# A helical minibinder against a LysR-family regulator

A tryptophan, the only one in the target's sequence, marks a largely helical site where leucine, valine and methionine side chains lie alongside glutamates and lysines. The target is a LysR-family regulatory helix-turn-helix protein from Pseudomonadota, possibly a single domain of it, and the binder has 86 residues.

Target sequence: MIRELRTFIAVVEHGSFSAAGNQIGLSPSAVMAHIERLEDALGKQLFDRMGNGRPAALNPVGVETLTGAREVLTLWHQMRTKKFSAIRIGYSH

Starting binder: DDDDDIEDEIIIAALKLIIEVNSRLRRRRRRGRRRQYSEDDQAAIVRAFLRANGAEDEASEEFRDFLTRIVYRLEKRRLQLLSQSS

Computed backbone of the complex, before any changes:
């Protein structure tokens, strides 16, 4: 999911799926797939859709997600240097 | 592999929390509340979030601390923006 989150940030920073793809080495269709996976995992859309199903603009949920996305990555990188205790959501052992 | 699955769960939970917290802060601003959450308030937000996701009893103290730090940083950043009056 880190890859998908980085892709989301790149799309916002570069203003298009194509520009983000050029920056991170993905085709525009791969960028779109990353965004769709992130939206599916969150259960919320981050971009409004065009009539053809393509994302158009960052919606209010997307804006709120972006506001905290860099903080998540910063804290995650800090936690890499010490072993993060495993979280077993839904895992009983 | 197993580390990737754990990372995905952590990142997804953090993003869902961000959306929830930003929504709460937006409502508080509308009602004129500007003071920062206390540490007890921050912990209560995290507990409620974990309960809603069925994870309250299984979340480690390190994961709870990670989520609480996110709440703190989001609130601090929002208060900084308000104090700049821009």
């Amino acid at each position: 999911m880190i890859r998908e989150l980085r892709t989301f940030i790149a799309v916002v920073e570069h203003g298009s799926f194509s520009a983000a793809g050029n920056q991170i080495g993905l085709s525009p269709s791969a960028v779109m797939a990353h965004i769709e996976r992130l939206e599916d995992a969150l259960g919320k859309q981050l971009f409004d859709r065009m009539g053809n199903g393509r994302p158009a603009a960052l919606n209010p949920v997307g804006v709120e997600t972006l506001t905290g996305a860099r903080e998540v990555l910063t804290l995650w990188h800090q936690m890499r240097t010490k072993k993060f205790s495993a979280i077993r959501i839904g895992y009983s052992h | 592999d197993d580390d990737d699955d754990i990372e995905d769960e952590i990142i997804i939970a953090a993003l869902k929390l961000i959306i929830e917290v930003n929504s709460r802060l937006r409502r508080r601003r509308r009602r004129g509340r500007r003071r920062q959450y206390s540490e007890d308030d921050q912990a209560a937000i995290v507990r409620a979030f974990l309960r809603a996701n069925g994870a309250e009893d299984e979340a480690s103290e390190e994961f709870r601390d990670f989520l609480t730090r996110i709440v703190y940083r989001l609130e601090k950043r929002r208060l900084q923006l308000l104090s700049q009056s821009s």

Binder helix 1 initially runs from target Met1 and Trp76 to a salt bridge with target Glu64, while helix 3 covers target Glu71, Leu75 and Met79. All structures and effects of sequence changes are inferred by computation, and none is measured. Each mutant is made from the best design so far, the incumbent, and compared with it. Replacements are always in the binder.

## Helix 1 and the loop before helix 3

Relative to the starting design, Ile18 to Ser strengthens the predicted association. Isoleucine lies against target Gly68 and Val72, whereas serine only grazes Gly68. Binder Leu15 gains target Ala69, and binder Ile19 loses target Val61. A smaller residue opposite the glycine may let the helices settle together more comfortably. This mutant becomes the incumbent.

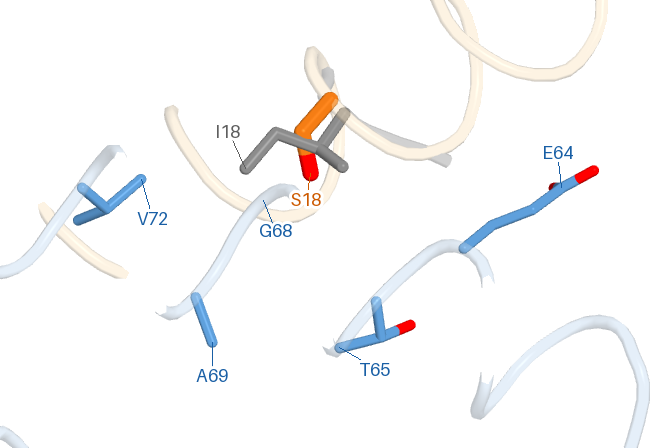
Ile18 to Ser, with the old side chain in gray, the new one in orange and target residues, including Gly68, Ala69 and Val72, in blue. Throughout, dashed lines are the polar contacts of just the one model drawn; the text counts only contacts that most of the models share.

Checked in silico, Ala55 to Val with Ser60 to Glu looks neutral. Neither original loop residue has a lasting target contact. Val55 has none either, while Glu60 meets target Arg88 and hydrogen-bonds to its backbone. The added bond brings no evident benefit, and the incumbent stands.

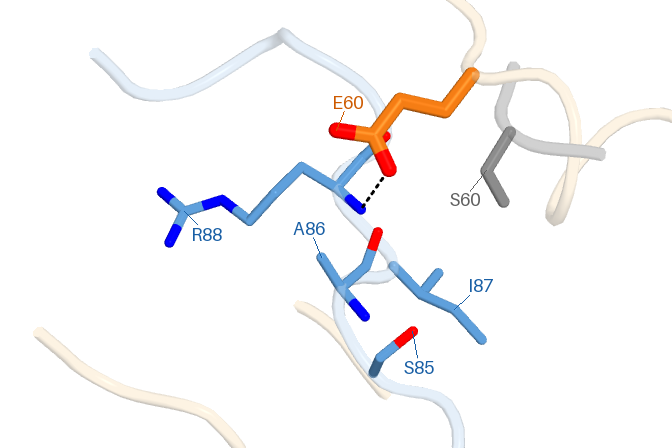
Ser60 to Glu beside target Ser85, Ala86, Ile87 and Arg88.

The predicted affinity conferred by Ile12 to Val about equals that of the incumbent. Valine keeps the contacts with target Met1 and Ala41, suggesting that isoleucine's extra carbon is dispensable. Elsewhere, contacts form with target Ile87 and Tyr91, and binder Ile19 loses target Lys44. The replacement is not kept.

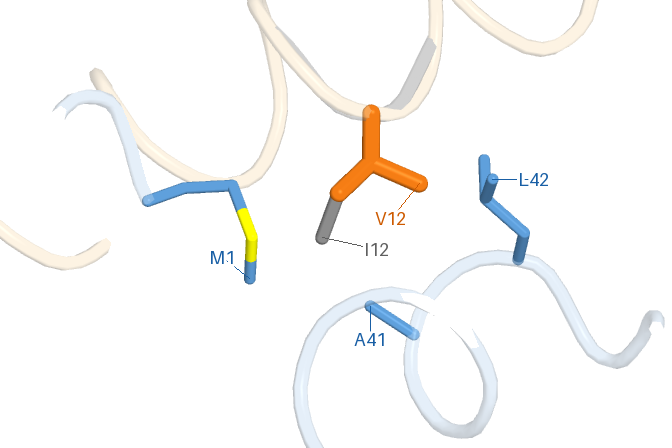
Ile12 to Val beside target Met1, Ala41 and Leu42.

For Ile19 to Leu with Asn22 to Gln, the predicted effect on binding is positive. Leu19 retains target Lys44 and adds Glu64. Gln22 preserves the hydrogen bond to the backbone of target Glu64 and, being longer, also reaches Thr67. Broader coverage of this helix may explain the gain, though neither replacement can be credited alone. Both carry forward.

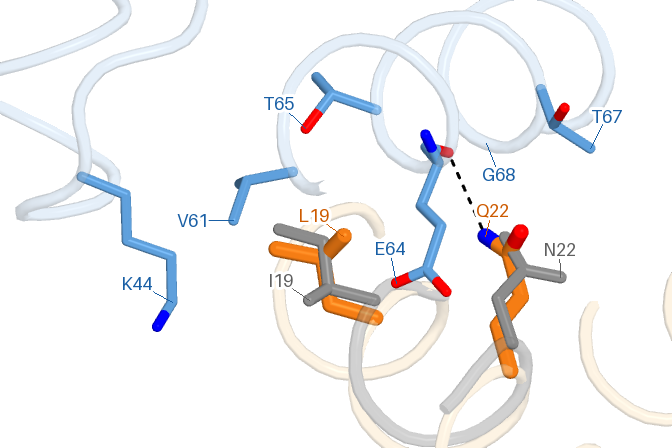
Ile19 to Leu and Asn22 to Gln near target Lys44, Glu64 and Thr67.

Arg30 to Gly with Arg64 to Phe leaves the modelled association essentially unaltered. Neither binder position engages the target steadily before or after, which fits the lack of response to such different chemistry. The incumbent stays.

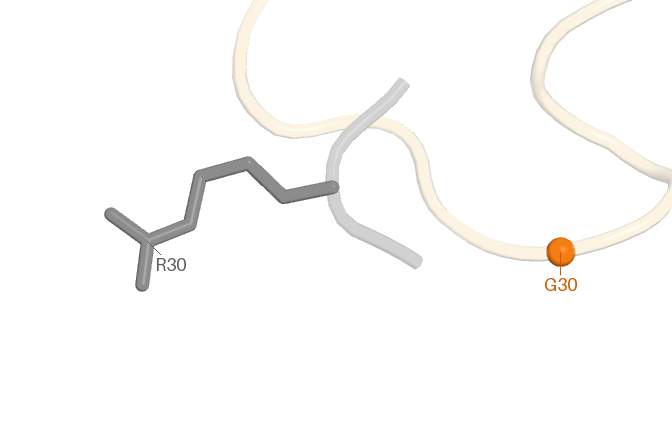
Arg30 to Gly, with the old binder laid onto the new pose and no target residue near enough to draw.

In silico, the combination of Ile6 to Trp, Asp8 to Ile and Arg26 to His looks like a downgrade. Position 6 trades target Tyr91 for Trp76. Ile8 still touches target Met1 but cannot make aspartate's hydrogen bond to its backbone, and His26 gives up the salt bridge to target Glu64. These polar losses plausibly outweigh a new bridge from binder Arg77 to target Glu71, although the individual effects are unresolved. The mutant is dropped.

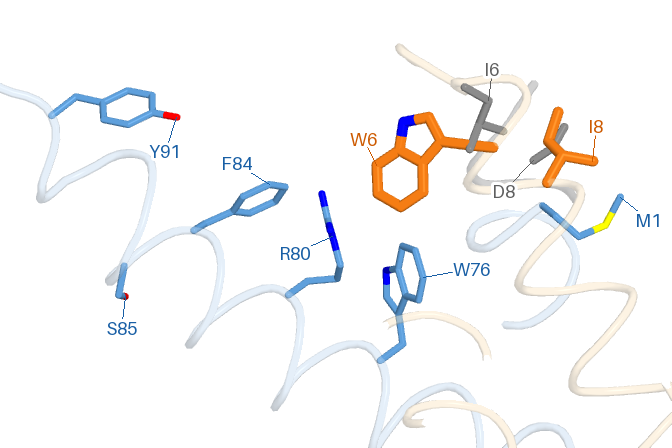
Ile6 to Trp and Asp8 to Ile near target Met1, Trp76 and Tyr91.

## The nonpolar faces of helices 1 and 3

The computed affinity with Phe63 to Ile roughly matches the incumbent's. Phenylalanine rests on target Ile87, while isoleucine finds no steady partner, and binder Phe66 loses target Phe84. These contacts appear to contribute little. Phe63 remains.

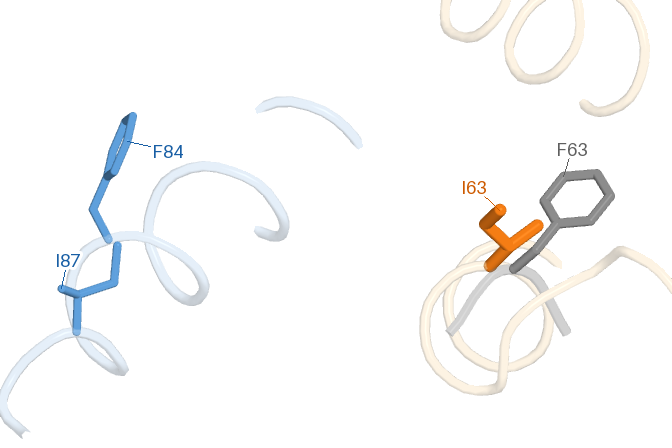
Phe63 to Ile beside target Phe84 and Ile87.

The predicted binding outlook for Ile12 to Thr with Ile70 to Val is neutral. Thr12 only brushes target Met1 and Ala41, where isoleucine sits more closely, and Val70 keeps target Val72 and Leu75. The interface seems to tolerate this trimming, even as binder Ile10 loses target Phe84 and binder Ile11 loses target Leu5. The incumbent is unchanged.

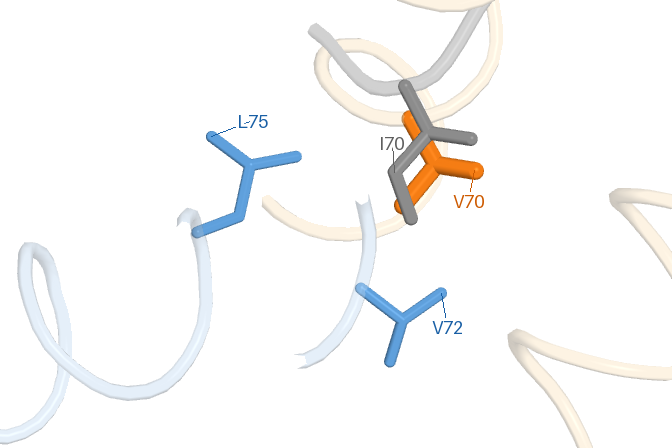
Ile70 to Val beside target Val72 and Leu75.

Together, Glu7 to Ala, Phe63 to Tyr and Phe66 to Leu weaken the predicted association. Ala7 keeps target Trp76 but no longer reaches Ile2, and Tyr63 preserves the contact with target Ile87. Leu66 holds target Leu75 and Met79 but loses Trp76 and Phe84. Thinner packing around the tryptophan is a possible cause, but this mutant isolates no replacement, and none is kept.

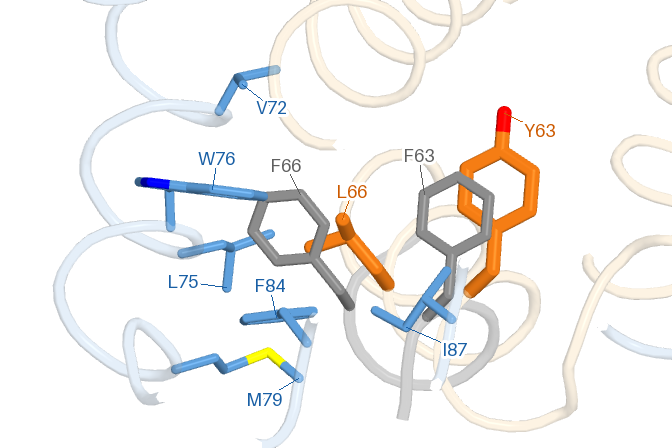
Phe66 to Leu and Phe63 to Tyr near target Leu75, Trp76, Met79, Phe84 and Ile87.

Modelled alone, Ile70 to Val makes no clear difference. The shorter side chain loses target Val72 but stays on Leu75, which apparently suffices in this background. The incumbent retains isoleucine.

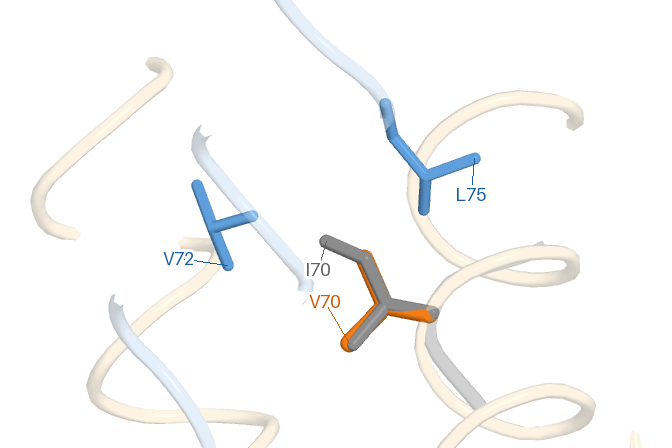
Ile70 to Val with target Val72 and Leu75.

The predicted affinity conferred by Ile12 to Thr, Leu74 to Ile and Leu82 to Val exceeds that of the incumbent. Thr12 keeps target Ala41 but loses Met1, and position 82 remains out of steady contact. Ile74 settles against target Thr67 and Glu71, which leucine only skims, and binder Arg77 gains a salt bridge to that glutamate. Binder Ile10 and Phe66 both lose target Phe84. A closer fit of helix 3 is a reasonable explanation, although Ile74 is not tested alone. All three replacements carry forward.

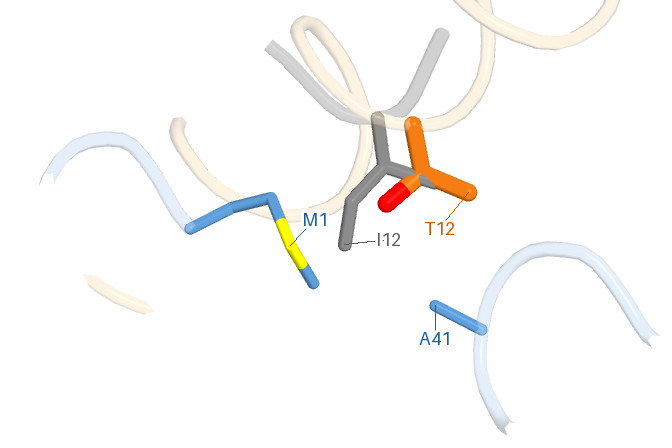
Ile12 to Thr beside target Met1 and Ala41.

For Phe66 to Leu alone, the expected effect on binding is negative. Both side chains touch target Leu75 and Met79, but only phenylalanine reaches Trp76. Its broad aromatic ring probably spans this patch in a way that leucine, though also hydrophobic, cannot. Renewed contact between binder Ile10 and target Phe84 does not compensate, and Phe66 stays.

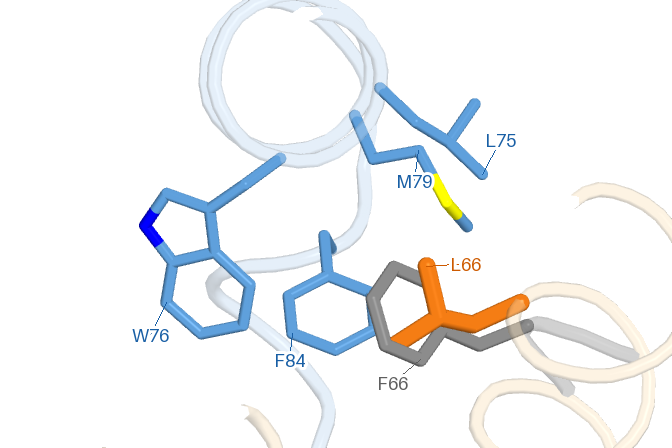
Phe66 to Leu beside target Leu75, Trp76, Met79 and Phe84.

## The C-terminal part of helix 1 and its adjoining loop

Relative to the incumbent, Arg33 to Glu strengthens the modelled association. Neither residue touches the target consistently, so contacts do not explain the result. The charge reversal might ease repulsion within this arginine-rich stretch of the binder. Glu33 joins the incumbent.

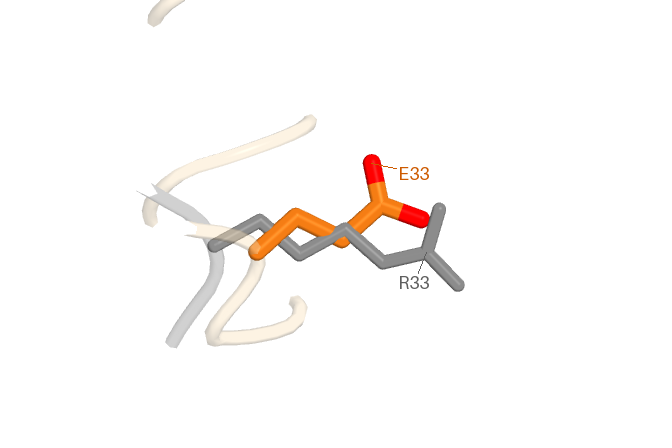
Arg33 to Glu, with no target residue close enough to show.

Checked computationally, Gln22 to Val looks like a downgrade. Valine still touches target Glu64, but loses both the hydrogen bond to its backbone and the contact with target Thr67. Asparagine and glutamine each make that bond, suggesting that an amide suits this position better than a short nonpolar branch. Gln22 is retained.

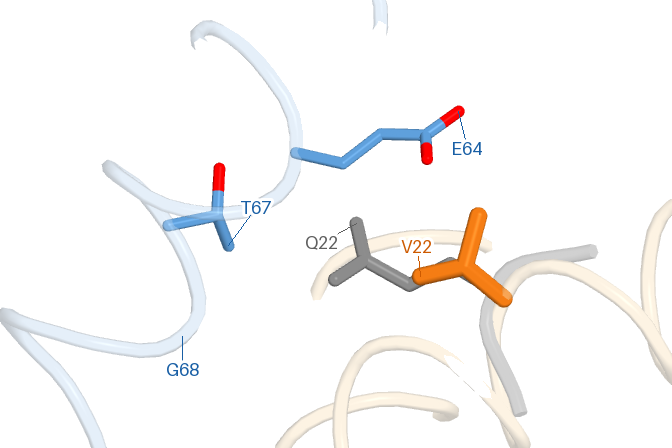
Gln22 to Val beside target Glu64, Thr67 and Gly68.

The computed affinity with Arg35 to Leu and Ile70 to Val trails the incumbent's. Position 35 has no stable target partner in either form. Val70 now keeps target Val72 and loses Leu75, while binder Asp3 gains a salt bridge to target Arg88. Because Val70 is tolerated in earlier mutants, the decline could reflect the lost Leu75 contact, the changed background or an indirect effect of Leu35. Neither replacement is adopted.

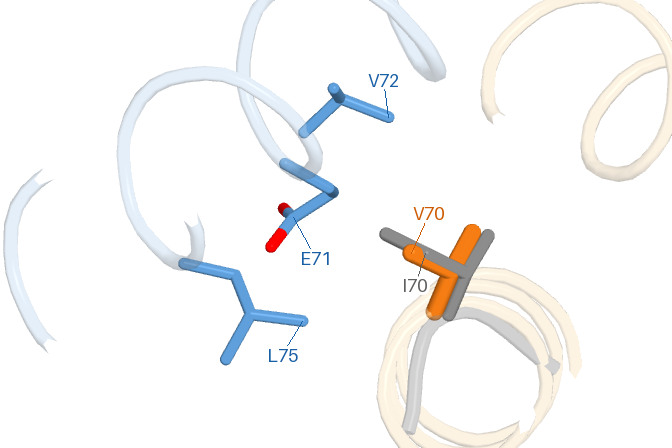
Ile70 to Val near target Glu71, Val72 and Leu75.

## Helix 3 and its flanks

The predicted outlook for Glu62 to Leu is neutral. A glancing contact with target Lys83 gives way to packing against target Phe84. As in earlier mutants, contact with that phenylalanine does not track improvement. The incumbent stands.

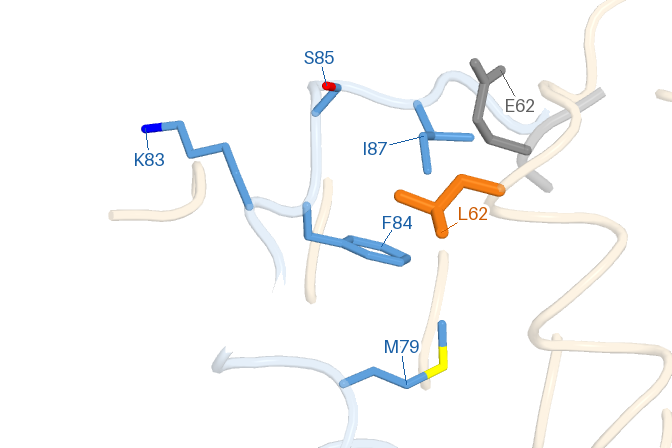
Glu62 to Leu near target Met79, Lys83 and Phe84.

Leu81 to Ala with Ser85 to Ala does not appreciably alter the predicted association. Both positions lie near the binder's C terminus and lack persistent target contacts before and after. Neither replacement carries forward.

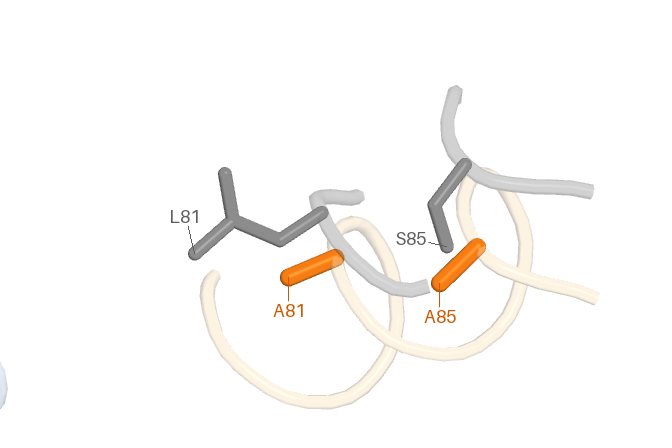
Leu81 to Ala and Ser85 to Ala, with no target residue within drawing range.

In silico, the mutant combining Asp41 to Glu, Ala59 to Val and Phe66 to Leu looks like a poorer binder. Positions 41, in helix 2, and 59, in a loop, make no regular target contact in either form. Leu66 again keeps target Leu75 and Met79 while losing Trp76, and its effect alone makes it the likeliest cause. The mutant is discarded.

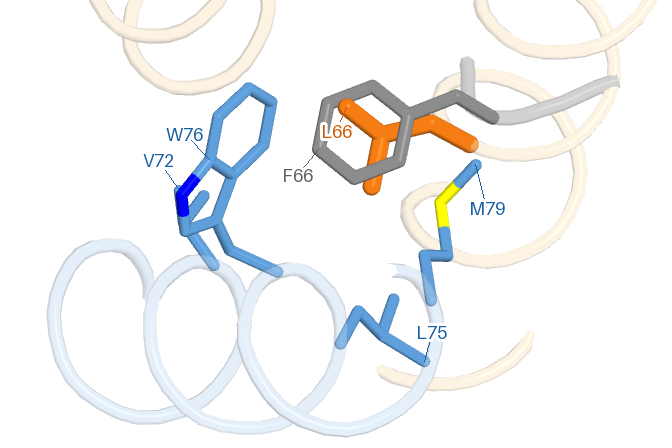
Phe66 to Leu with target Val72, Leu75, Trp76 and Met79.

## The middle of helix 1

The predicted affinity conferred by Ile10 to Val, Ser18 to Pro and Leu19 to Asn falls far below the incumbent's. In the incumbent, Ile10 lies on target Trp76, Ser18 grazes target Gly68, and Leu19 meets target Lys44, Glu64 and Thr65. The mutant cannot be placed reliably on the target, so its contacts are unknown. Proline lacks the backbone hydrogen that helical bonding needs and may distort helix 1, while the other replacements reduce nonpolar surface. Their shares cannot be separated, and none is kept.

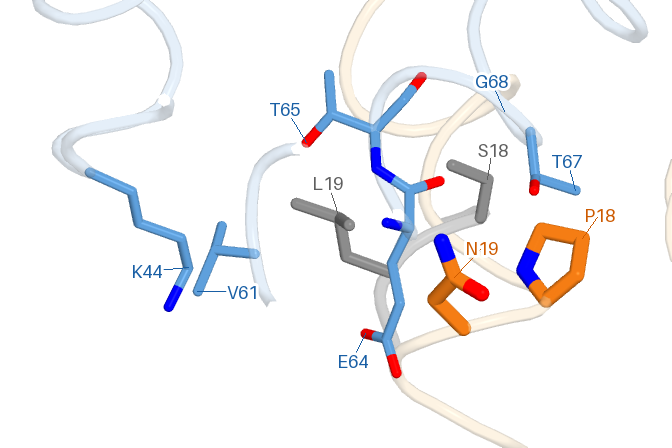
Leu19 to Asn and Ser18 to Pro, with the mutant laid onto the earlier design's pose near target Lys44, Glu64, Thr65 and Gly68.

## The whole interface

The best design overall is the incumbent established by Arg33 to Glu. It also carries Ile12 to Thr, Ile18 to Ser, Ile19 to Leu, Asn22 to Gln, Leu74 to Ile and Leu82 to Val. Its predicted binding is far better than that of the starting design, and its interface is modelled with confidence.

Final binder: DDDDDIEDEIITAALKLSLEVQSRLRRRRRRGERRQYSEDDQAAIVRAFLRANGAEDEASEEFRDFLTRIVYRIEKRRLQLVSQSS

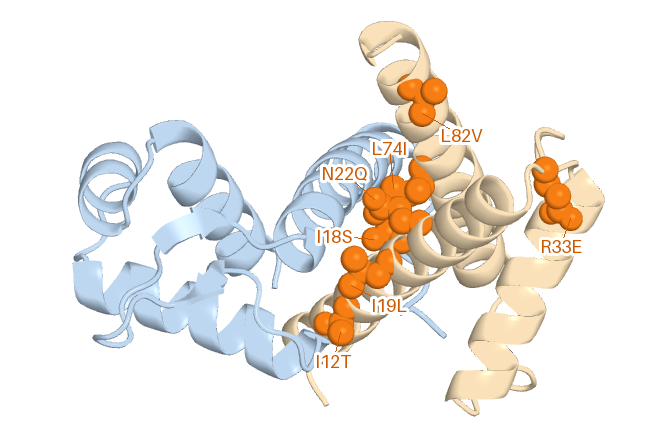
The final complex, with the target in pale blue, the binder in pale orange and side chains that differ from the start as orange spheres.

The predictions favor a binder that covers the target's nonpolar surface with two helices. On helix 1, Ile10, Ile11, Ala14 and Leu15 together cover target Leu5, Leu42, Val72 and Trp76, though none is replaced in isolation. Position 18, opposite target Gly68, does better with a small serine than with isoleucine. On helix 3, the clearest preference is for phenylalanine at 66, spanning target Leu75, Trp76 and Met79. Branched nonpolar residues at binder positions 19, 70 and 74 extend the packing.

Around this core, the favored design has polar side chains with specific partners. Binder Gln22 and Asp8 hydrogen-bond to the backbones of target Glu64 and Met1, respectively, and binder Arg26 and Arg73 pair with target Glu64 and Glu71. Glutamate is also preferred to arginine at binder position 33, for reasons the contacts do not reveal.

The predictions argue against leucine at binder position 66 and valine at 22. On the less direct evidence of combined replacements, they also discourage removing the polar contacts at 8 and 26 or putting proline within helix 1. Added contacts with the target stretch from Phe84 to Arg88 bring no evident predicted gain.